Engineer: The site on this cyanobacterial PIN domain-containing protein mixes aliphatic side chains with polar ones and exposed loop backbone. A binder has to cover the greasy parts while making up for the water it strips from the polar ones. How does a 64-residue minibinder manage that?

The target sequence is: MYLLDTDHLTILERGGQDAQILLARLSNINPNEVVATTIVTYEEQTRGWLSFMAKSRSLEAQVEAYQKLQQHIVNFCSIPVIGFETPAAAIFQNLKKTYPRLGPMDLKIAAIVIANNATLLTRNMSDFSKIKDLKAEDWTINSP

The starting binder is: QPPPTLGEKSMAVFFAIRAERRYARSGTPRDRRAFDRAAARAKYAVRRDPVGLDILEKFVREIN

Structure prediction before any mutation:
Amino acid sequence: MYLLDTDHLTILERGGQDAQILLARLSNINPNEVVATTIVTYEEQTRGWLSFMAKSRSLEAQVEAYQKLQQHIVNFCSIPVIGFETPAAAIFQNLKKTYPRLGPMDLKIAAIVIANNATLLTRNMSDFSKIKDLKAEDWTINSP
Amino acid sequence: QPPPTLGEKSMAVFFAIRAERRYARSGTPRDRRAFDRAAARAKYAVRRDPVGLDILEKFVREIN
Repeated sequence: MYLLDTDHLTILERGGQDAQILLARLSNINPNEVVATTIVTYEEQTRGWLSFMAKSRSLEAQVEAYQKLQQHIVNFCSIPVIGFETPAAAIFQNLKKTYPRLGPMDLKIAAIVIANNATLLTRNMSDFSKIKDLKAEDWTINSP
Repeated sequence: QPPPTLGEKSMAVFFAIRAERRYARSGTPRDRRAFDRAAARAKYAVRRDPVGLDILEKFVREIN
């Protein structure tokens, strides 16, 4: 199982060279592997769209903002979303004790990934590589 | 209709990859039809993008 972090999903949504690298690698995974995202990524993106909407003052800007929010719903209807459940919450409590300097949202993502024996796809290797039981990889760079 | 954005092309290919993975696991006619539709949408979206076509075609060839 591969779980897309916010940055990887945002790269797919923007397109470009980074997205092409990511798509090429996703096309080569074992067919039995599921590609999904976490409920925390959904929360982060939803918070971002609500913030963008709050800054949209004209009716024209509001039309655009609601169209983007609607597309956000459509995208997440097509991507499996892994929840923050009791096993992940227990792991999160241990991660918070062990890594008190890491942000709570990142630790919730890590807990979900560990609870599901998954690999996290993220650009934030500097923070996630510190977590001993977490498999994390950056698929947006040219890597052998 | 305006041409697809880079993001629309990227998401179309991603959805085709996911639909294929689902069909590969299930083998059901329903999931095959879902994959065929997603692949058609992706092929149309990337019709003038050689890199997008190459990714999609390589991926489609791996269906058993």

Analyst: Mostly with its first helix, which lies across target Leu12, Leu23, Leu26, Val35 and Ile79 and reaches a loop at either end. Its third helix meets target Gln20, Leu23, Ala24 and Ser27. All structures and outcomes here are computed by a prediction model rather than measured, so real binding may differ. Each design is compared with the parent, the best design up to that point.

Engineer: Binder Leu6 rests against target Gly15. What does Leu6→Phe do?

Analyst: Predicted binding is weaker, and Leu6 stays. The model finds no reliable placement for this binder. A rigid aromatic ring may be awkward to fit against a loop that offers mainly backbone.

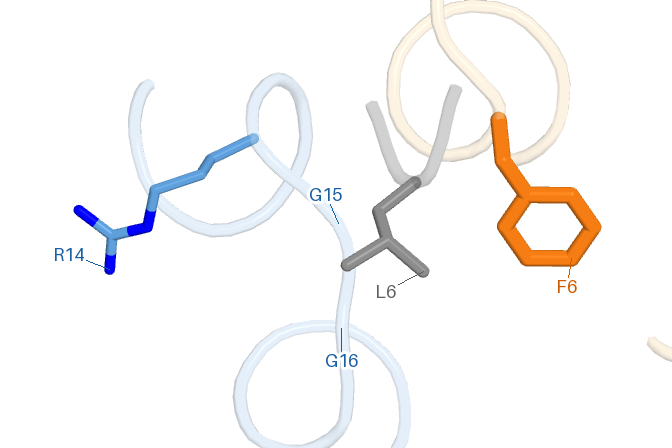
Leu6→Phe beside target Arg14, Gly15 and Gly16, with the old side chain gray, the new one orange and target residues blue. Each close-up shows one of several predicted models, with close polar atoms joined by dashes; only those that persist from model to model count as bonds in the text.

Engineer: At the helix's other end, binder Arg25 lies against target Asn32 and Val34. What about Arg25→Thr?

Analyst: It comes out behind in the prediction and is dropped. The pose is uncertain, but threonine is probably too short to reach that loop, and its branching suits a helix poorly.

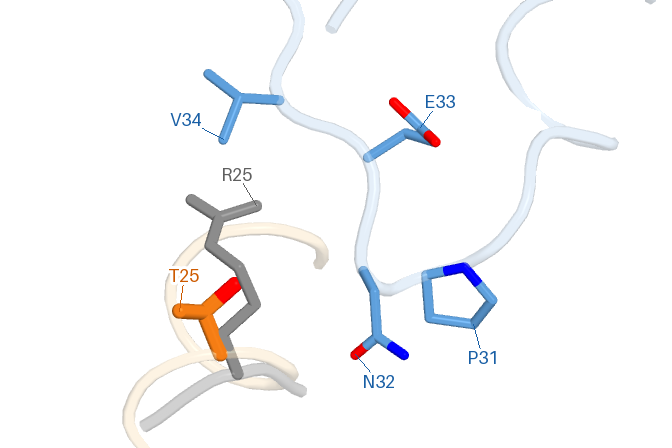
Arg25→Thr, laid onto the parent's pose, near target Asn32 and Val34.

Engineer: Binder Ser10 hydrogen-bonds to the backbone of target Leu12. How does Ser10→Ala fare?

Analyst: It is predicted to be very damaging, so serine stays. No dependable complex emerges. The replacement removes only a hydroxyl, which suggests that this parent relies heavily on that hydrogen bond.

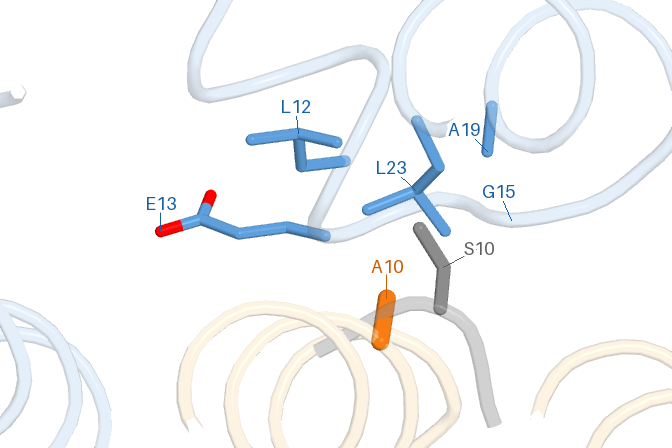
Ser10→Ala with target Leu12, Glu13 and Ala19.

Engineer: And Phe15→Leu, where the binder's ring meets target Asn75 and Ser78?

Analyst: That design is less likely to bind, by the model, and is set aside. Its placement is unresolved. Leucine may cover too little of that surface to hold this parent in place.

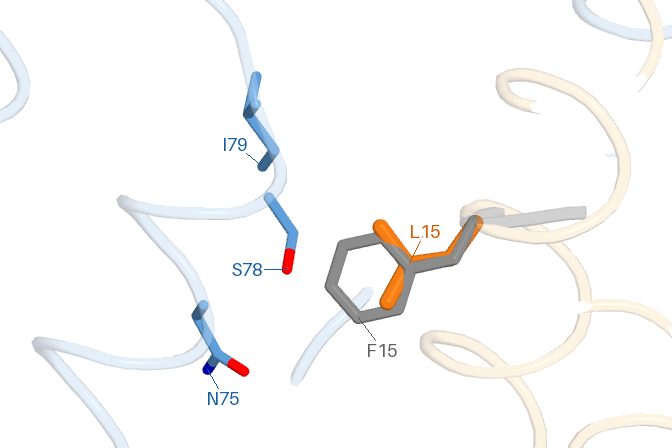
Phe15→Leu with target Asn75, Ser78 and Ile79.

Engineer: Binder Phe14 sits among target Leu4, Leu12, Leu23, Leu26, Val35 and Ile79. What happens with Phe14→Ala?

Analyst: Predicted binding is far weaker, and the parent stands. The model cannot settle on a pose. A methyl group would presumably leave this hydrophobic pocket largely empty.

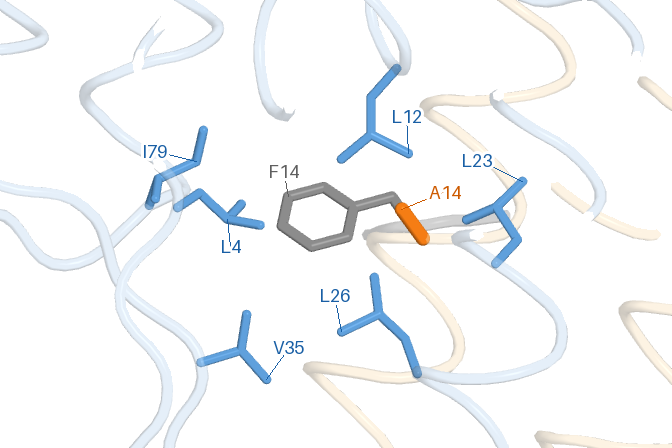
Phe14→Ala, laid onto the parent's pose, among target Leu4, Leu12, Leu26 and Ile79.

Engineer: Binder Arg21 hydrogen-bonds to the backbone of target Ser27 and Ile29 and touches Pro31. What about Arg21→Leu?

Analyst: It comes out ahead in the prediction and becomes the parent. Leucine gives up the hydrogen bonds and nestles against target Ile29 and Pro31. Exposed hydrogen bonds compete with water, so burying nonpolar surface here may be worth more.

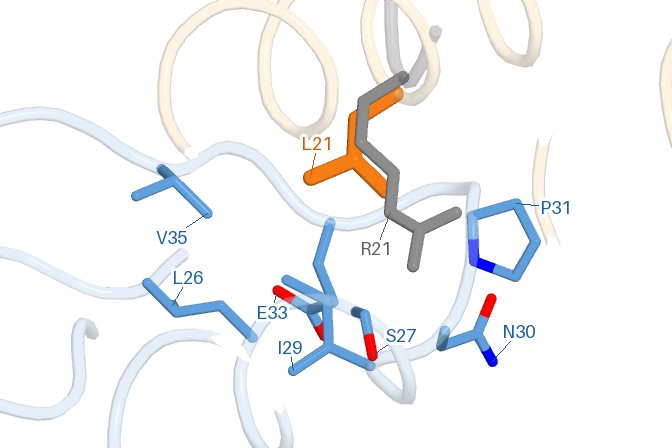
Arg21→Leu with target Ser27, Ile29 and Pro31.

Engineer: Back at binder Leu6, next to target Gly15, what does Leu6→Asp do?

Analyst: It is predicted to be advantageous and is carried forward. Aspartate still touches Gly15, and far along the helix, binder Arg25 gains a hydrogen bond to the backbone of target Asn32. A small acidic residue may suit the start of a helix, and the nearby target Arg14, better than leucine or phenylalanine does, although no salt bridge appears.

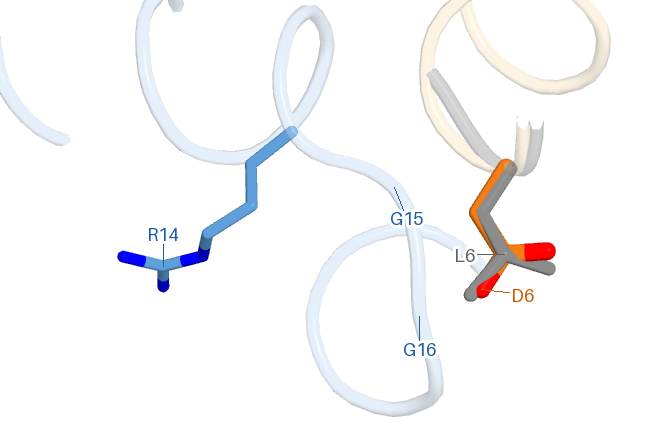
Leu6→Asp with target Arg14, Gly15 and Gly16.

Engineer: Binder Met11 contacts target Leu12, Glu13 and Asn75. How does Met11→Trp compare?

Analyst: It falls far behind in the prediction, so methionine stays. Tryptophan touches target Leu12, Asn75 and Ile79 and hydrogen-bonds to Glu13, while binder Ser10 gains packing against Leu12. But binder Gly7 switches its backbone hydrogen bond from target Arg14 to Glu13, binder Asp6 leaves target Gly15, and binder Arg25 leaves target Val34. The bulky ring seems to make its own contacts by shifting the helix.

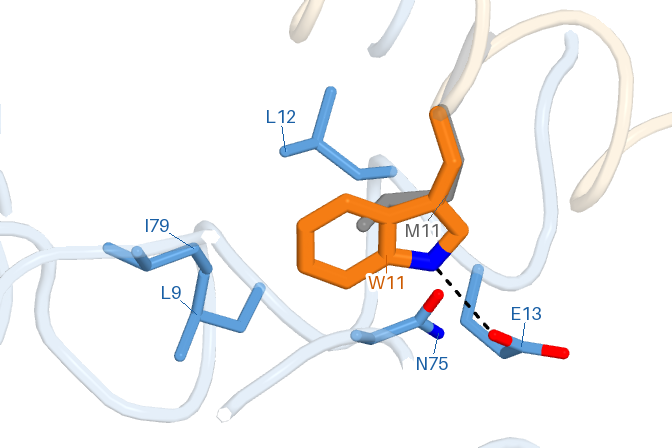
Met11→Trp with target Leu12, Glu13, Asn75 and Ile79.

Engineer: In this parent, binder Phe14 touches target Leu4, Leu12, Leu26, Val35 and Ile79. What about Phe14→Ser?

Analyst: That design is much less likely to bind, by the model, and is dropped. It has no trustworthy pose. Like alanine, serine is probably too small for the pocket, and it also brings a hydroxyl into greasy surroundings.

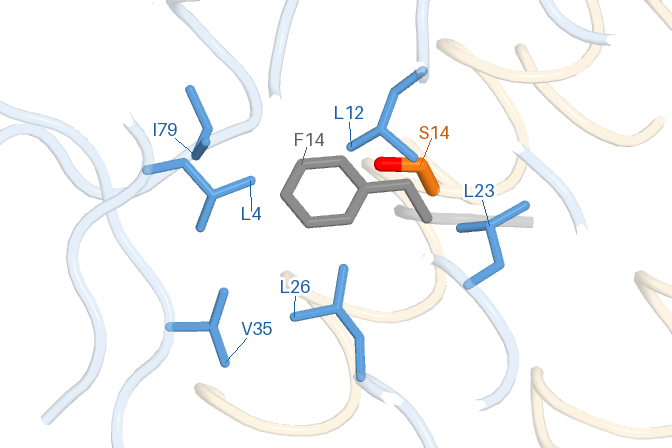
Phe14→Ser among target Leu4, Leu12, Leu26, Val35 and Ile79.

Engineer: Binder Arg18 hydrogen-bonds to the backbone of target Val35 and Ser78 and lies against Pro80. What does Arg18→Leu do?

Analyst: Predicted binding is stronger, and this is the new parent. Leucine fits against target Val35, Ile79 and Pro80, plausibly extending the hydrophobic interface without the cost of burying a charge. Elsewhere, binder Phe14 loses target Val35, and binder Ser10 trades its hydrogen bond with target Leu12 for simple packing.

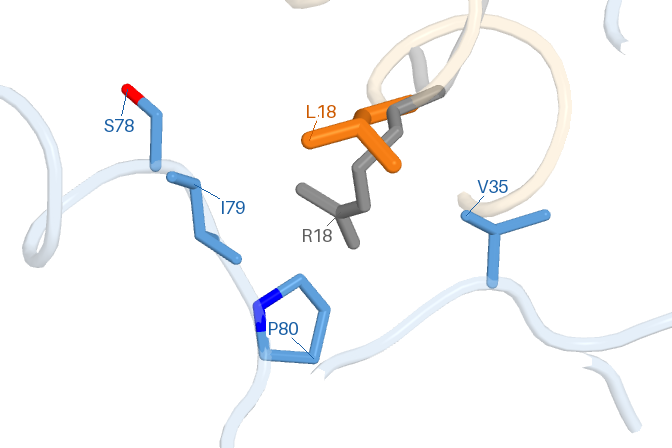
Arg18→Leu with target Val35, Ser78, Ile79 and Pro80.

Engineer: Binder Val13 touches target Leu23. How does Val13→Ser fare?

Analyst: It is predicted to be tolerated, with no clear gain, so valine stays. Serine still touches Leu23. Binder Ser10 regains its bond to target Leu12 and binder Asp49 gains one to target Gln20, while binder Phe14 loses Leu23. These changes may roughly cancel.

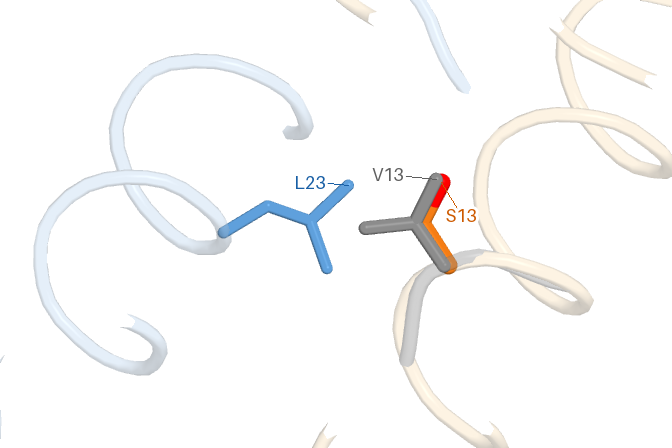
Val13→Ser beside target Leu23.

Engineer: The parent's Phe14 is surrounded by target Leu4, Leu9, Leu12, Leu23, Leu26 and Ile79. What about Phe14→Leu?

Analyst: It comes out about level in the prediction, and the parent is unchanged. Leucine keeps steady contact only with target Leu12, so the contacts alone do not explain the result. It may supply enough hydrophobic bulk where alanine and serine do not, though those replacements belong to earlier parents.

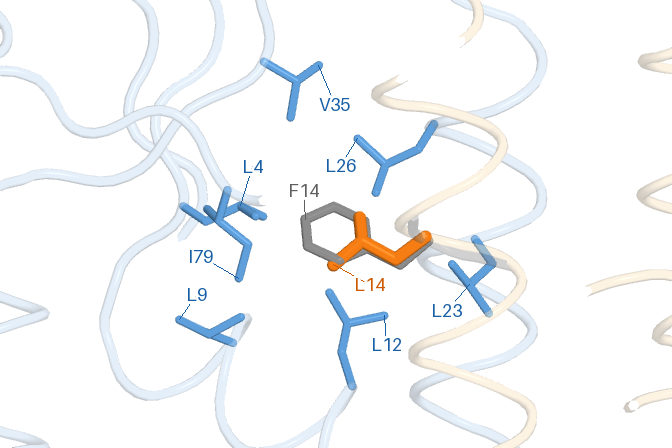
Phe14→Leu among target Leu4, Leu9, Leu12, Leu23, Leu26 and Ile79.

Engineer: Binder Glu20, in the first helix, makes no lasting contact with the target. What does Glu20→Gly do?

Analyst: It is predicted to be advantageous and joins the parent. Glycine makes no lasting contact either, but binder Arg25 now lies against target Asn32 and hydrogen-bonds to the backbone of Glu33, and binder Asp49 hydrogen-bonds to target Gln20. Glycine usually destabilizes a helix, so the reason is unclear. Added flexibility or the lost charge might let the binder settle differently.

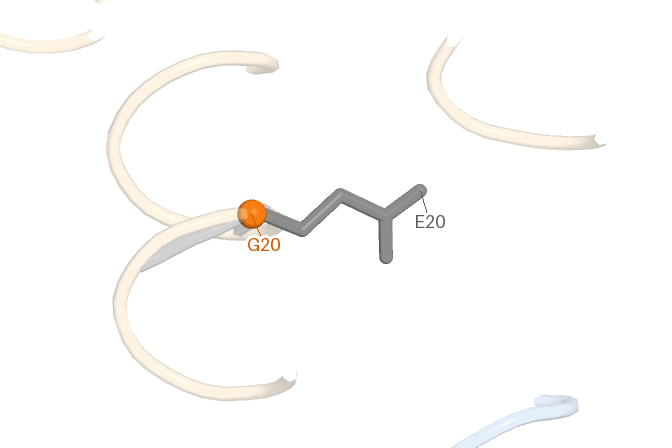
Glu20→Gly, with no target residue close enough to be drawn.

Engineer: Binder Ser10 now rests against target Leu12. What does Ser10→Ala do in this parent?

Analyst: Predicted binding is about the same, and serine is retained. Alanine touches Leu12 too. The hydroxyl has no hydrogen bond to the target in this parent, which probably explains why removing it matters so much less than in the starting design.

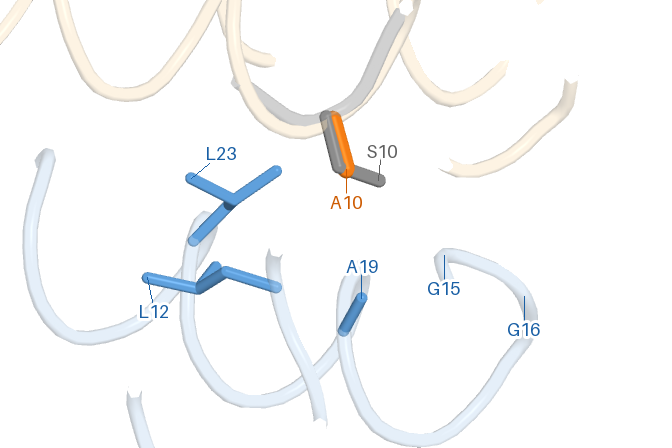
Ser10→Ala with target Leu12, Gly15 and Ala19.

Engineer: And Phe15→Leu here, with the binder's ring against target Asn75, Ser78 and Ile79?

Analyst: The replacement is predicted to be tolerated, but is not carried forward. Leucine only grazes those residues, binder Leu18 loses target Pro80, and binder Asp49 loses its bond to target Gln20. These contacts do not explain the tolerance. Perhaps the rest of the interface now absorbs a loss that the starting design cannot.

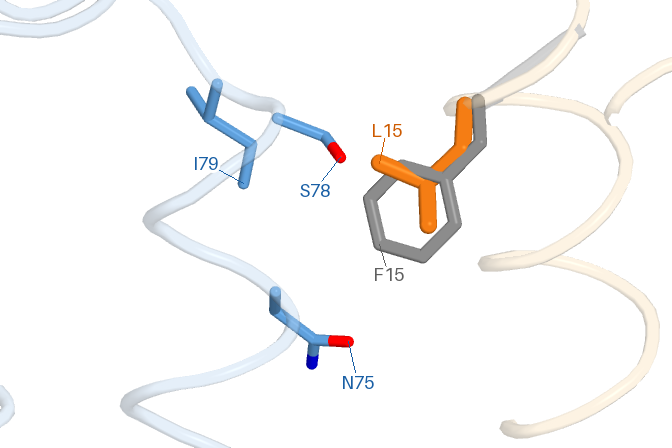
Phe15→Leu beside target Asn75, Ser78 and Ile79.

Engineer: In the third helix, binder Gly52 just brushes target Gln20. What about Gly52→Leu?

Analyst: It is about as likely to bind, by the model, so glycine stays. Leucine makes fuller contact with Gln20, but binder Asp49 and Ile55 both lose theirs with it. That looks like an exchange of partners with no net benefit.

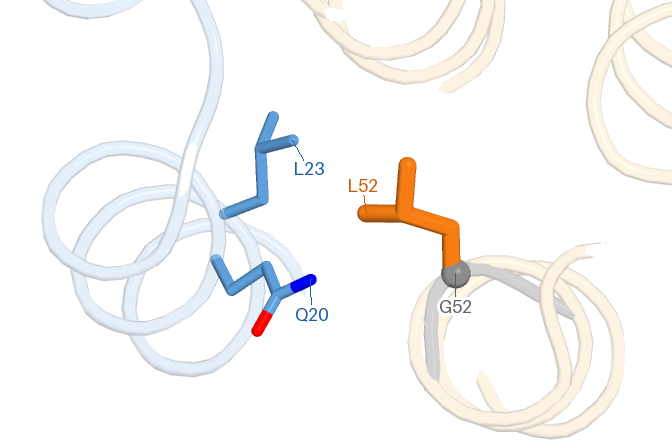
Gly52→Leu with target Gln20 and Leu23.

Engineer: With Gly20 in the parent, binder Phe14 touches target Leu4, Leu9, Leu12, Leu26 and Ile79. How does Phe14→Leu compare now?

Analyst: It is again level in the prediction, and phenylalanine stays. Leucine once more holds only target Leu12. This suggests that a sizeable hydrophobic side chain is enough in these later parents, even without a ring.

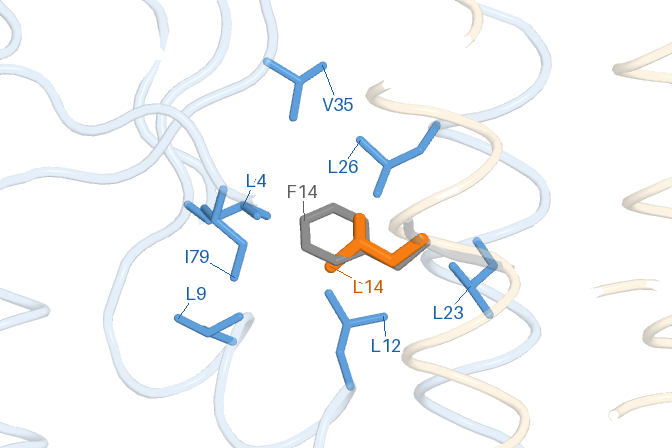
Phe14→Leu among target Leu4, Leu9, Leu12, Leu26 and Ile79.

Engineer: Which design is best overall?

Analyst: The one combining Leu6→Asp, Arg18→Leu, Glu20→Gly and Arg21→Leu. It comes out far ahead of the start in the prediction, with a confidently modelled interface.

Its sequence is: QPPPTDGEKSMAVFFAILAGLRYARSGTPRDRRAFDRAAARAKYAVRRDPVGLDILEKFVREIN

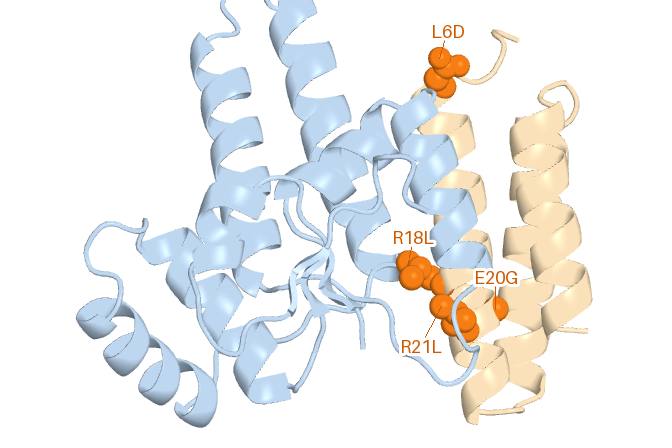
The whole final complex, with the target pale blue, the binder pale orange and side chains that differ from the start as orange spheres.

Engineer: So what does this target want from a binder?

Analyst: The predictions favor a helix with a continuous hydrophobic face. Binder position 14 needs nonpolar bulk for the pocket around target Leu12, either phenylalanine or, in the later parents, leucine. At binder positions 18 and 21, leucines against target Ile29, Pro31, Val35, Ile79 and Pro80 are preferred to arginines that bond to backbone. Flexible methionine suits binder position 11.

Polar residues are favored at the ends of that face, with binder Asp6 by target Gly15 and the long binder Arg25 reaching the loop around target Glu33. Binder Gly7 supplies a backbone hydrogen bond to target Arg14, and binder Gly20 appears to help indirectly. Binder Ser10 and Phe15 matter in the starting design but accept alanine and leucine, respectively, in the best one, while positions 13 and 52 show some latitude.

In the binder, the predictions argue against alanine or serine at 14, tryptophan at 11, phenylalanine at 6 and threonine at 25. They also favor judging each replacement in its own parent and across the whole interface, since a new contact can cost others elsewhere.